# Design review: a nanobody against superinfection exclusion protein

Target, superinfection exclusion protein: MKLRVWHIPQVPGKPFYISVNDIREAKKVMDILAAYDLFQLENNIKPDFCNTSGVQQWDEQRNEWYDWDIETEDDYFNNVDEYLENDEEIQKFSEELFSQLKGAVG

Starting nanobody: QWQLVESGGGLVQAGGSLRLSCTASGFTISSKDMGWYRQTAGNEREWVAFILKNGGTVYADSVKGRFTISRDNAKNTVYLQMNSLKPEDTAVYYCATYDFANDEELSWGQGTPVTVSS

Predicted starting complex, target first:
Amino acid sequence: MKLRVWHIPQVPGKPFYISVNDIREAKKVMDILAAYDLFQLENNIKPDFCNTSGVQQWDEQRNEWYDWDIETEDDYFNNVDEYLENDEEIQKFSEELFSQLKGAVG
Amino acid sequence: QWQLVESGGGLVQAGGSLRLSCTASGFTISSKDMGWYRQTAGNEREWVAFILKNGGTVYADSVKGRFTISRDNAKNTVYLQMNSLKPEDTAVYYCATYDFANDEELSWGQGTPVTVSS
């Protein structure tokens, strides 16, 4: 299964794409990019902050990218944060990453 | 089938205000990035404002401080509050969903005309 992160550091703009191996890697990459956008704002490298991102998966039959989703035995998810909300390693990674930023007060 | 219906356009004097509405059917606006565009005769449509799924908003430089985009999820409606209107704001205003992942517009409304007289 082919996955990619797409990220726009400031809307509107062209998406920046990063290939990833799984959804956990996708979440880490998304958090890194968001944290770096905030870092750049806080350090007067970028003048504004309005980013957006997501994950796409490749449809081999249709030869096209579509929004990531996953169906488990009991649940359906189309939101990466919701799917990984109880993943302790991911939450710790994100907390440590954002702890170095003044705007990250949560 | 997705539909977007704009309303609230009309004739107003310079310095006046209007509030545009965009009601969606067939999808939930909170799950999409929503925007307003405008078009004058003989020109390409230009973006005016976006409101993102995450709640972020962004405005074109020409409207910053005068226009405010907002949404009411219970009414499935996006608004554009336009204050301190100028004759150069005269245009047909369109509501749209935008697919930032693929850099393309997905759906458009029919538009609502706004005329600002001097």

The site centred on a target loop running from Gln10 to Pro15. Beside it lay a strand surface bearing Trp6, Ile8, Tyr17, Thr52, Gln56 and Trp65, and a second loop bearing Asp48, Cys50 and Asn51.

All structures and binding outcomes here were computed, not measured. Numbering is sequential along each chain, not an antibody scheme, and substitutions are always in the binder. Each design was built on the best so far, called the working design, which at first was the starting nanobody.

## CDR2 and CDR3 around target Val11

The first design combined Asn54→Phe, Phe100→Tyr and Asn102→His. Asn54 had hydrogen-bonded to the target's Asn51 backbone and Asn102 to its Gln56, while Phe100 lay against target Trp6, Ile8, Val11, Pro12 and Thr52. The computed effect on binding was strongly negative, and no reliable pose emerged. Disrupted hydrogen bonds or a hydroxyl in a nonpolar patch could have been responsible.

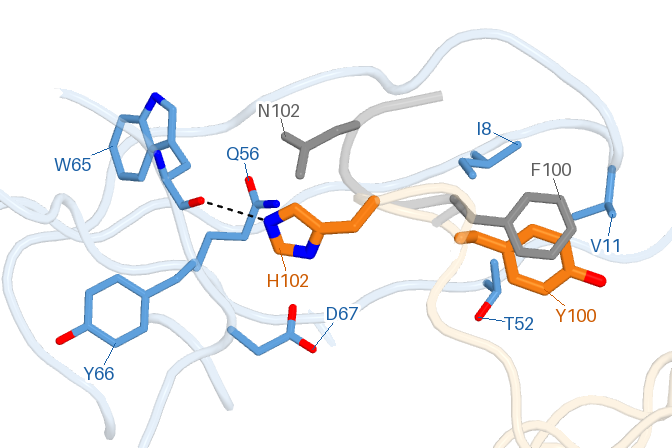
Phe100→Tyr and Asn102→His near target Ile8, Val11 and Gln56, with old side chains gray, new ones orange and target residues blue. Throughout, dashed lines are the polar contacts of just the one model drawn; the description keeps to bonds found in a majority of the models.

Val58→Asn and Asn102→Lys replaced residues that touched target Val11 and Gln56, respectively. This binder was a weaker predicted hit than the working design. Its placement was uncertain, but a polar amide may have been a poor partner for target Val11.

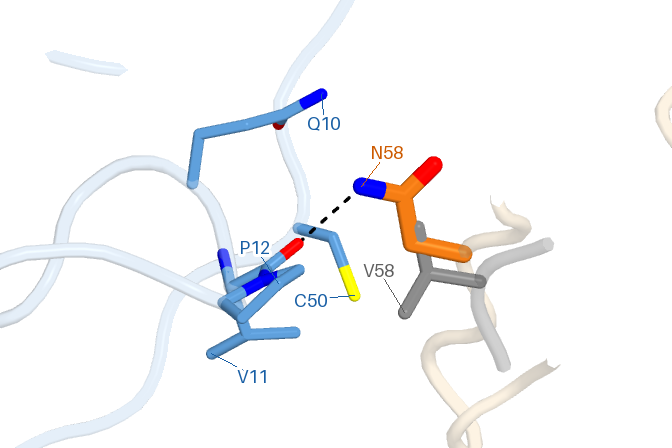
Val58→Asn beside target Gln10, Val11, Pro12 and Cys50.

Phe50→Tyr and Leu52→Asn altered two residues resting on target Val11, with Phe50 also reaching target Pro12 and Leu52 target Cys50. The variant was predicted to perform far worse than the working design and could not be placed reliably. Both substitutions added polarity, probably unwelcome on this hydrophobic surface.

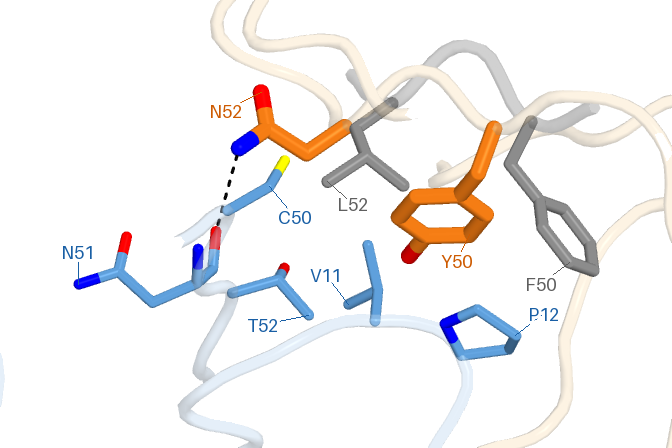
Phe50→Tyr and Leu52→Asn near target Val11, Pro12 and Cys50.

Asp33→Ser changed a CDR1 residue that grazed target Thr52, and Leu52→Gly removed the side chain meeting target Val11 and Cys50. Modelled binding was judged far worse, with no dependable pose. Loss of the leucine's packing was a plausible cause, though it was not isolated.

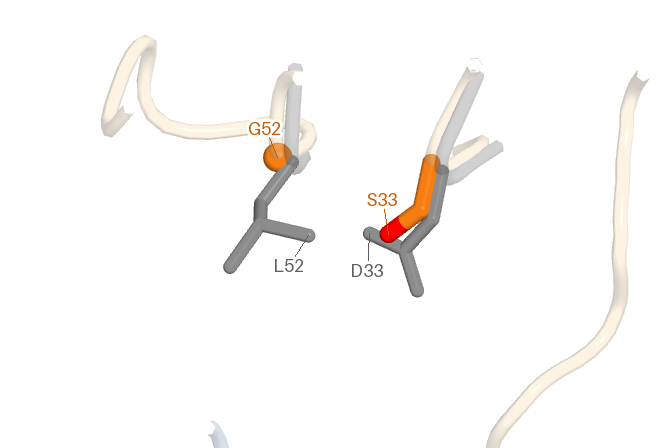
Leu52→Gly and Asp33→Ser, with no target residue close enough to draw.

## The CDR2 edge and neighbouring contacts

Gly56→Arg came with Tyr98→Lys. Gly56 had only brushed target Cys50, and Tyr98 had no stable target contact. With both introduced, predicted binding improved, and this became the working design. Arg56 lay against target Cys50 and hydrogen-bonded to target Asn51, whose backbone bond to binder Asn54 was lost. Lys98 found no steady partner, so the arginine's reach seemed the likelier explanation.

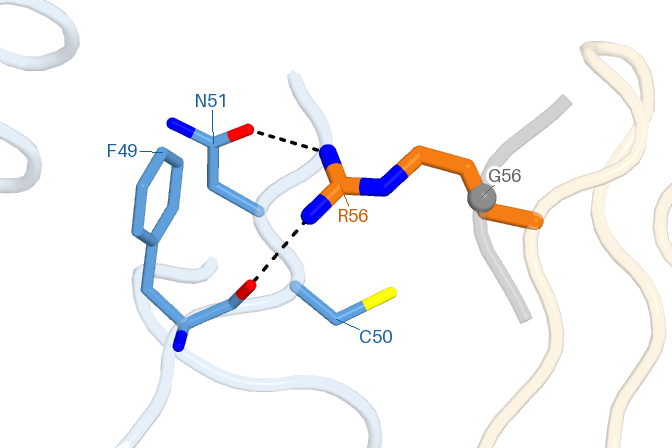
Gly56→Arg beside target Phe49, Cys50 and Asn51.

Leu52→Tyr and Val58→Asn replaced two aliphatic contacts with target Val11. Relative to the working design, they made a far poorer predicted binder. The pose was unresolved, leaving extra bulk and polarity as possible reasons.

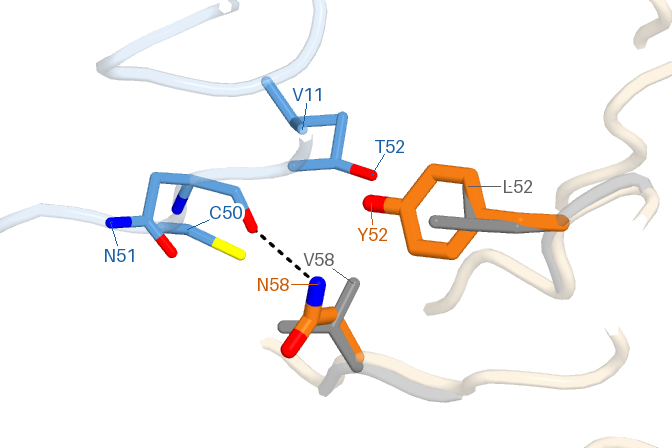
Leu52→Tyr and Val58→Asn near target Val11, Cys50, Asn51 and Thr52.

Phe50→Met and Asn102→Arg changed a ring on target Pro12 and an amide now hydrogen-bonded to target Arg4 and Gln56. The computed result was strongly negative, without a trustworthy pose. Flexible methionine may have been a poor replacement for a flat aromatic face against proline.

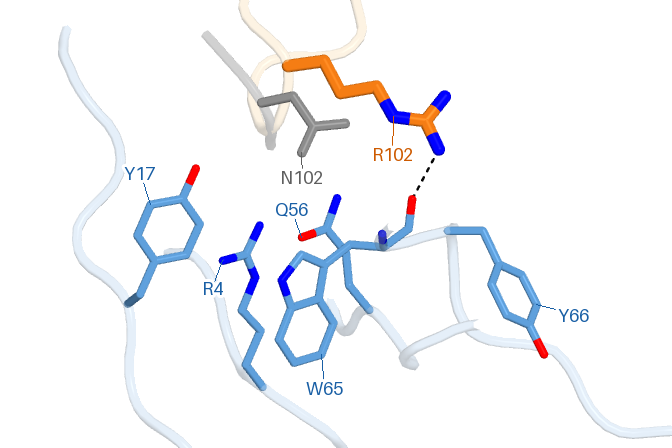
Asn102→Arg near target Arg4, Tyr17, Gln56 and Trp65.

Arg56→Ser shortened the residue contacting target Cys50 and Asn51, while Ala101→Ser added a hydroxyl where alanine met target Trp6 and Gln56. The binder was a weaker predicted hit. Ser56 only skimmed target Cys50. Ser101 kept the target Trp6 contact and a backbone bond to target Tyr17, and added a hydrogen bond to target Gln56. Binder Lys64 also gained a salt bridge to target Asp48, but these gains apparently did not offset the lost arginine contacts.

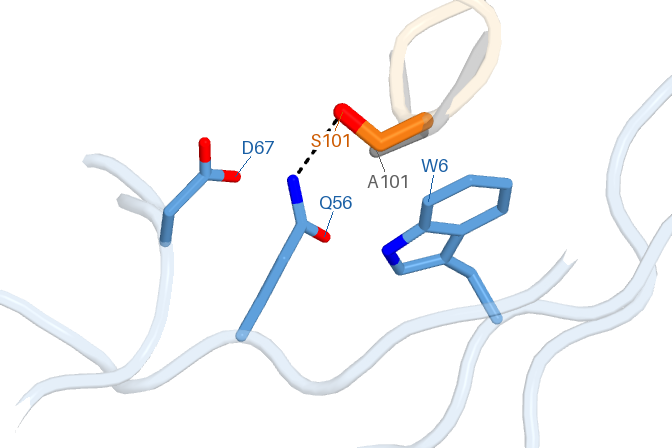
Ala101→Ser beside target Trp6, Gln56 and Asp67.

Phe50→Glu, Leu52→Met and Asn102→Gln altered contacts with the target's Pro12, Val11 and Arg4/Gln56 pair, respectively. The variant performed far worse in the prediction and had no reliable placement. A carboxylate against the nonpolar loop was a likely liability.

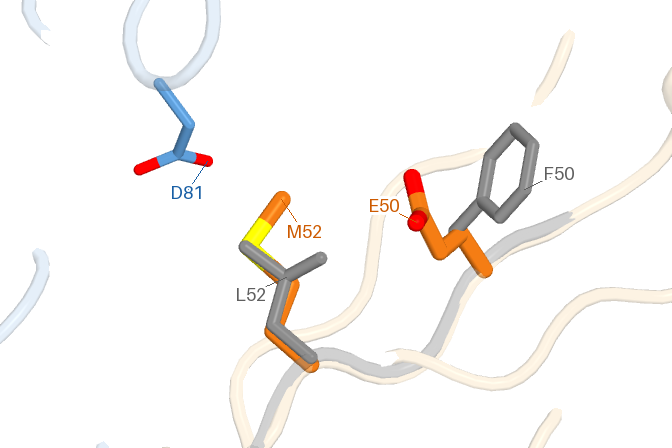
Leu52→Met and Phe50→Glu, with target Asp81.

## CDR3 and the strand surface

Arg56→Trp, Phe100→Met and Asn102→Ser replaced the partners of the target's Cys50 and Asn51, its hydrophobic patch around Ile8, and its Arg4 and Gln56. Predicted binding was judged far worse. With no credible pose, the loss could not be assigned to any one substitution.

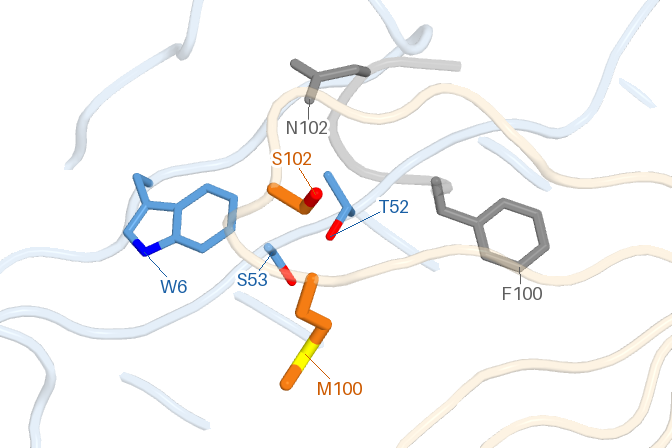
Phe100→Met and Asn102→Ser, with target Trp6, Thr52 and Ser53.

Ser31→Asn changed a residue without steady target contact, and Phe100→Leu changed the ring spanning target Trp6, Ile8, Val11, Pro12 and Thr52. When they were introduced, predicted binding held about steady, and they were not carried forward. Asn31 stayed unengaged, and Leu100 touched only target Trp6 and Ile8. New salt bridges, from binder Lys64 to target Asp48 and binder Asp103 to target Lys14, may have balanced the reduced packing.

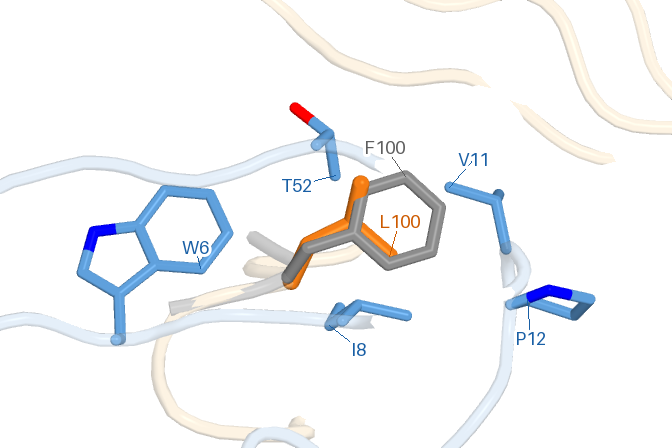
Phe100→Leu among target Trp6, Ile8, Val11, Pro12 and Thr52.

Arg56→Met removed the group bonding to target Asn51, and Ala101→Ile enlarged the side chain against target Trp6 and Gln56. Together they made a far poorer modelled binder. Met56 kept only the target Cys50 contact. Ile101 preserved alanine's contacts, but binder Phe100 lost target Trp6 and Ile8, suggesting that the branched side chain had displaced its neighbour.

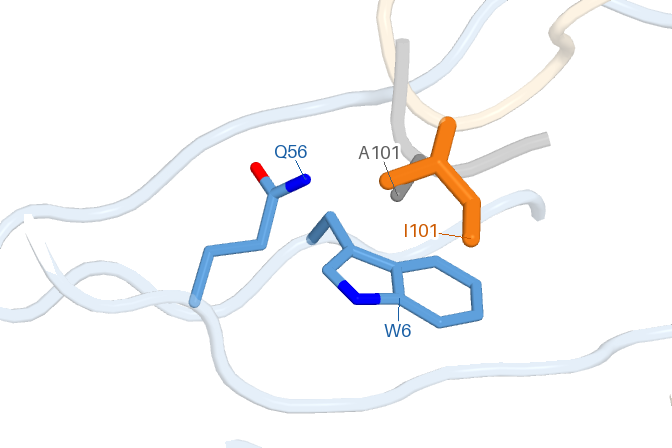
Ala101→Ile beside target Trp6 and Gln56.

Asn54→Asp, Phe100→Leu and Asn102→Arg came next. Asn54 by then had no steady partner, Phe100 covered the hydrophobic patch, and Asn102 bonded to target Arg4 and Gln56. The computed effect was positive, and all three entered the working design. Asp54 remained unengaged, Leu100 met target Trp6, Ile8, Val11 and Pro12, and Arg102 hydrogen-bonded to the target's Trp65 backbone.

Elsewhere in the binder, Lys98 gained a hydrogen bond to the target's Pro12 backbone and Asp103 a salt bridge to target Lys14, while Ala101 lost target Gln56. CDR3 seemed to have resettled as a unit. Arg102's presence here also pointed to Phe50→Met as the likelier problem in their earlier pairing.

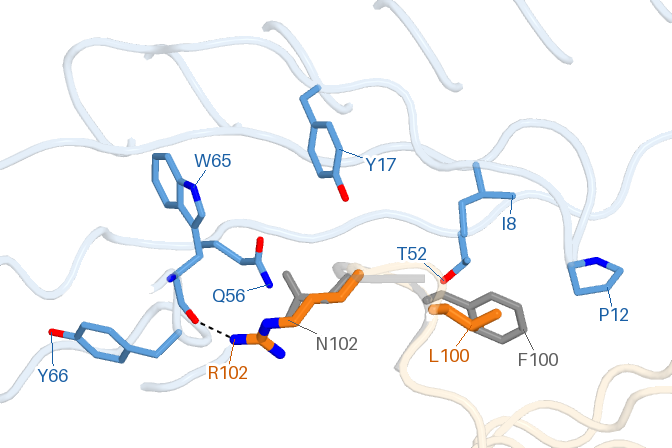
Phe100→Leu and Asn102→Arg near target Ile8, Pro12, Tyr17 and Trp65.

## The polar rim and adjoining core

Val58→Thr altered a contact with target Val11 and Cys50, and Glu105→Ile a residue with no steady partner. This binder was a stronger predicted hit and became the working design. Thr58 kept both contacts and added a hydrogen bond to target Gln10, while Ile105 stayed unengaged. Threonine probably helped by supplying a hydroxyl within valine's branched shape, although it was not tested alone.

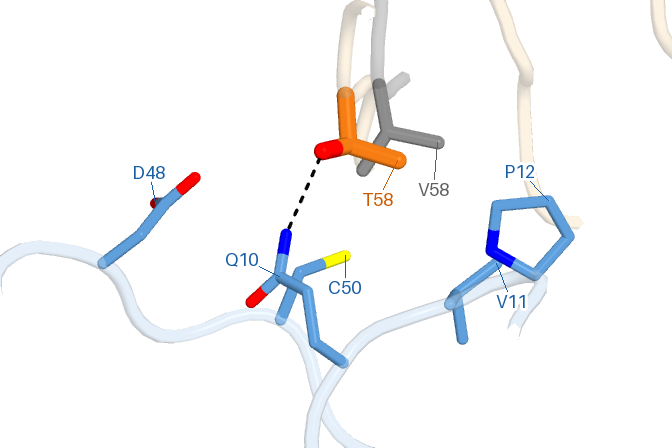
Val58→Thr beside target Gln10, Val11 and Cys50.

Arg102→Thr and Asp103→Glu changed the residues bonded to the target's Trp65 backbone and Lys14 side chain. The variant was predicted to perform worse. Thr102 only grazed target Tyr17 and Gln56, and Glu103 lay against target Lys14 and Pro15 without the salt bridge. Binder Lys98 and Leu100 both lost target Pro12, though Leu100 gained contact with target Trp6. The salt bridge may have depended on aspartate's shorter length.

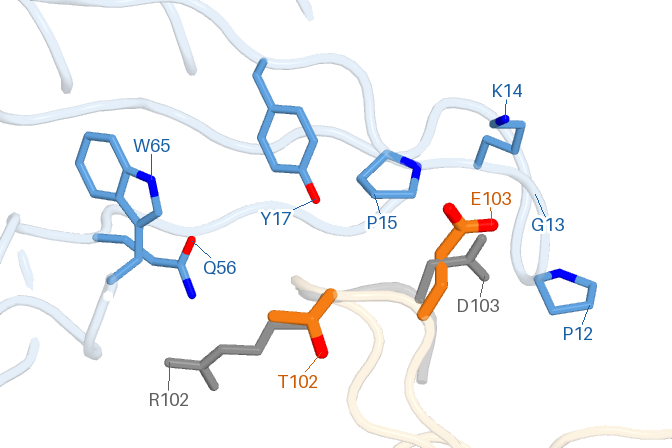
Asp103→Glu and Arg102→Thr near target Lys14, Pro15, Tyr17 and Trp65.

Thr57→Met replaced a marginal contact with target Cys50, and Arg102→Ile the donor to the target's Trp65 backbone. Modelled binding was judged about equivalent, and the working design was kept. Met57 had no lasting contact, and Ile102 lightly touched target Arg4, Tyr17 and Gln56. Binder Leu100 picked up target Trp6, perhaps compensating for the missing hydrogen bond.

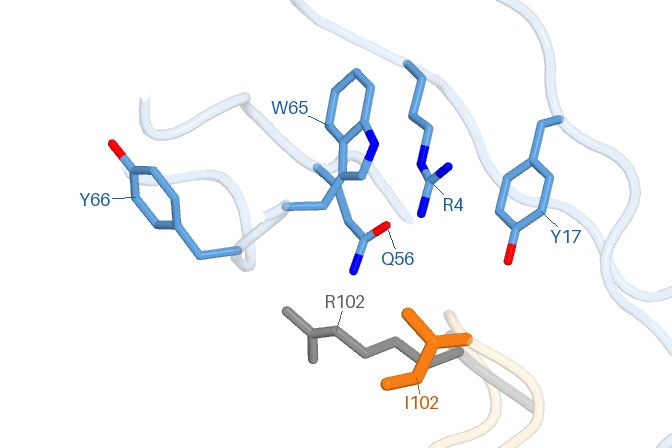
Arg102→Ile near target Arg4, Tyr17, Gln56 and Trp65.

Leu52→Val, Arg56→Lys and Ala101→Lys changed the partners of the target's Val11, its Asn51 backbone, and its Trp6 and Tyr17. With these introduced, predicted binding declined sharply, and the pose was uncertain. Shorter reach in CDR2 or crowding at position 101 could have explained it.

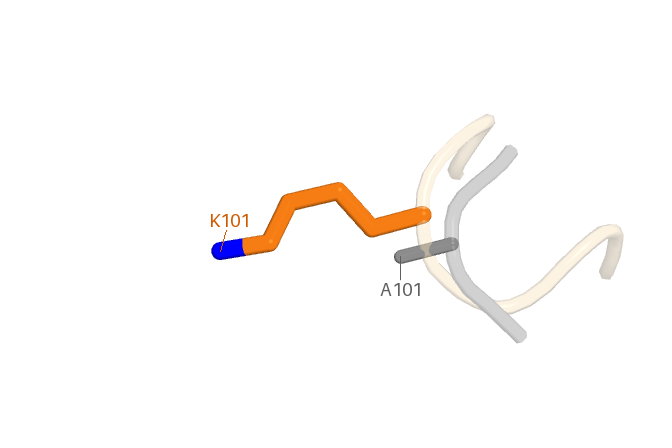
Ala101→Lys, with no target residue close enough to draw.

## The whole interface

The best design carried Asn54→Asp, Gly56→Arg, Val58→Thr, Tyr98→Lys, Phe100→Leu, Asn102→Arg and Glu105→Ile. It was predicted to bind far better than the start, with a confidently modelled interface.

Final nanobody: QWQLVESGGGLVQAGGSLRLSCTASGFTISSKDMGWYRQTAGNEREWVAFILKDGRTTYADSVKGRFTISRDNAKNTVYLQMNSLKPEDTAVYYCATKDLARDEILSWGQGTPVTVSS

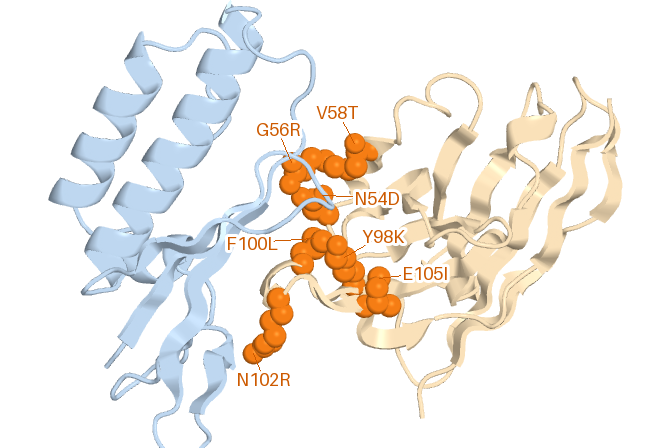
The final complex, with the target pale blue, the binder pale orange and side chains that differ from the start as orange spheres.

The predictions favored hydrophobic cover for target Val11 and Pro12, supplied by binder Trp47, Phe50, Leu52 and Leu100, with phenylalanine also serviceable at 100. They favored a small Ala101 against target Trp6, its backbone bonded to target Tyr17.

Around that core, they favored polar side chains of suitable reach: Arg56 for target Asn51, Thr58 for target Gln10, Lys98 for the target's Pro12 backbone, and Lys64 and Asp103 for salt bridges to target Asp48 and Lys14. Binder position 102 was more permissive, accommodating arginine or isoleucine.

The changes to avoid, on these predictions, were replacing binder Phe50, Leu52 or Arg56, enlarging Ala101, putting asparagine at 58 and lengthening Asp103. Each was tried only alongside other substitutions, so its individual cost remained an inference.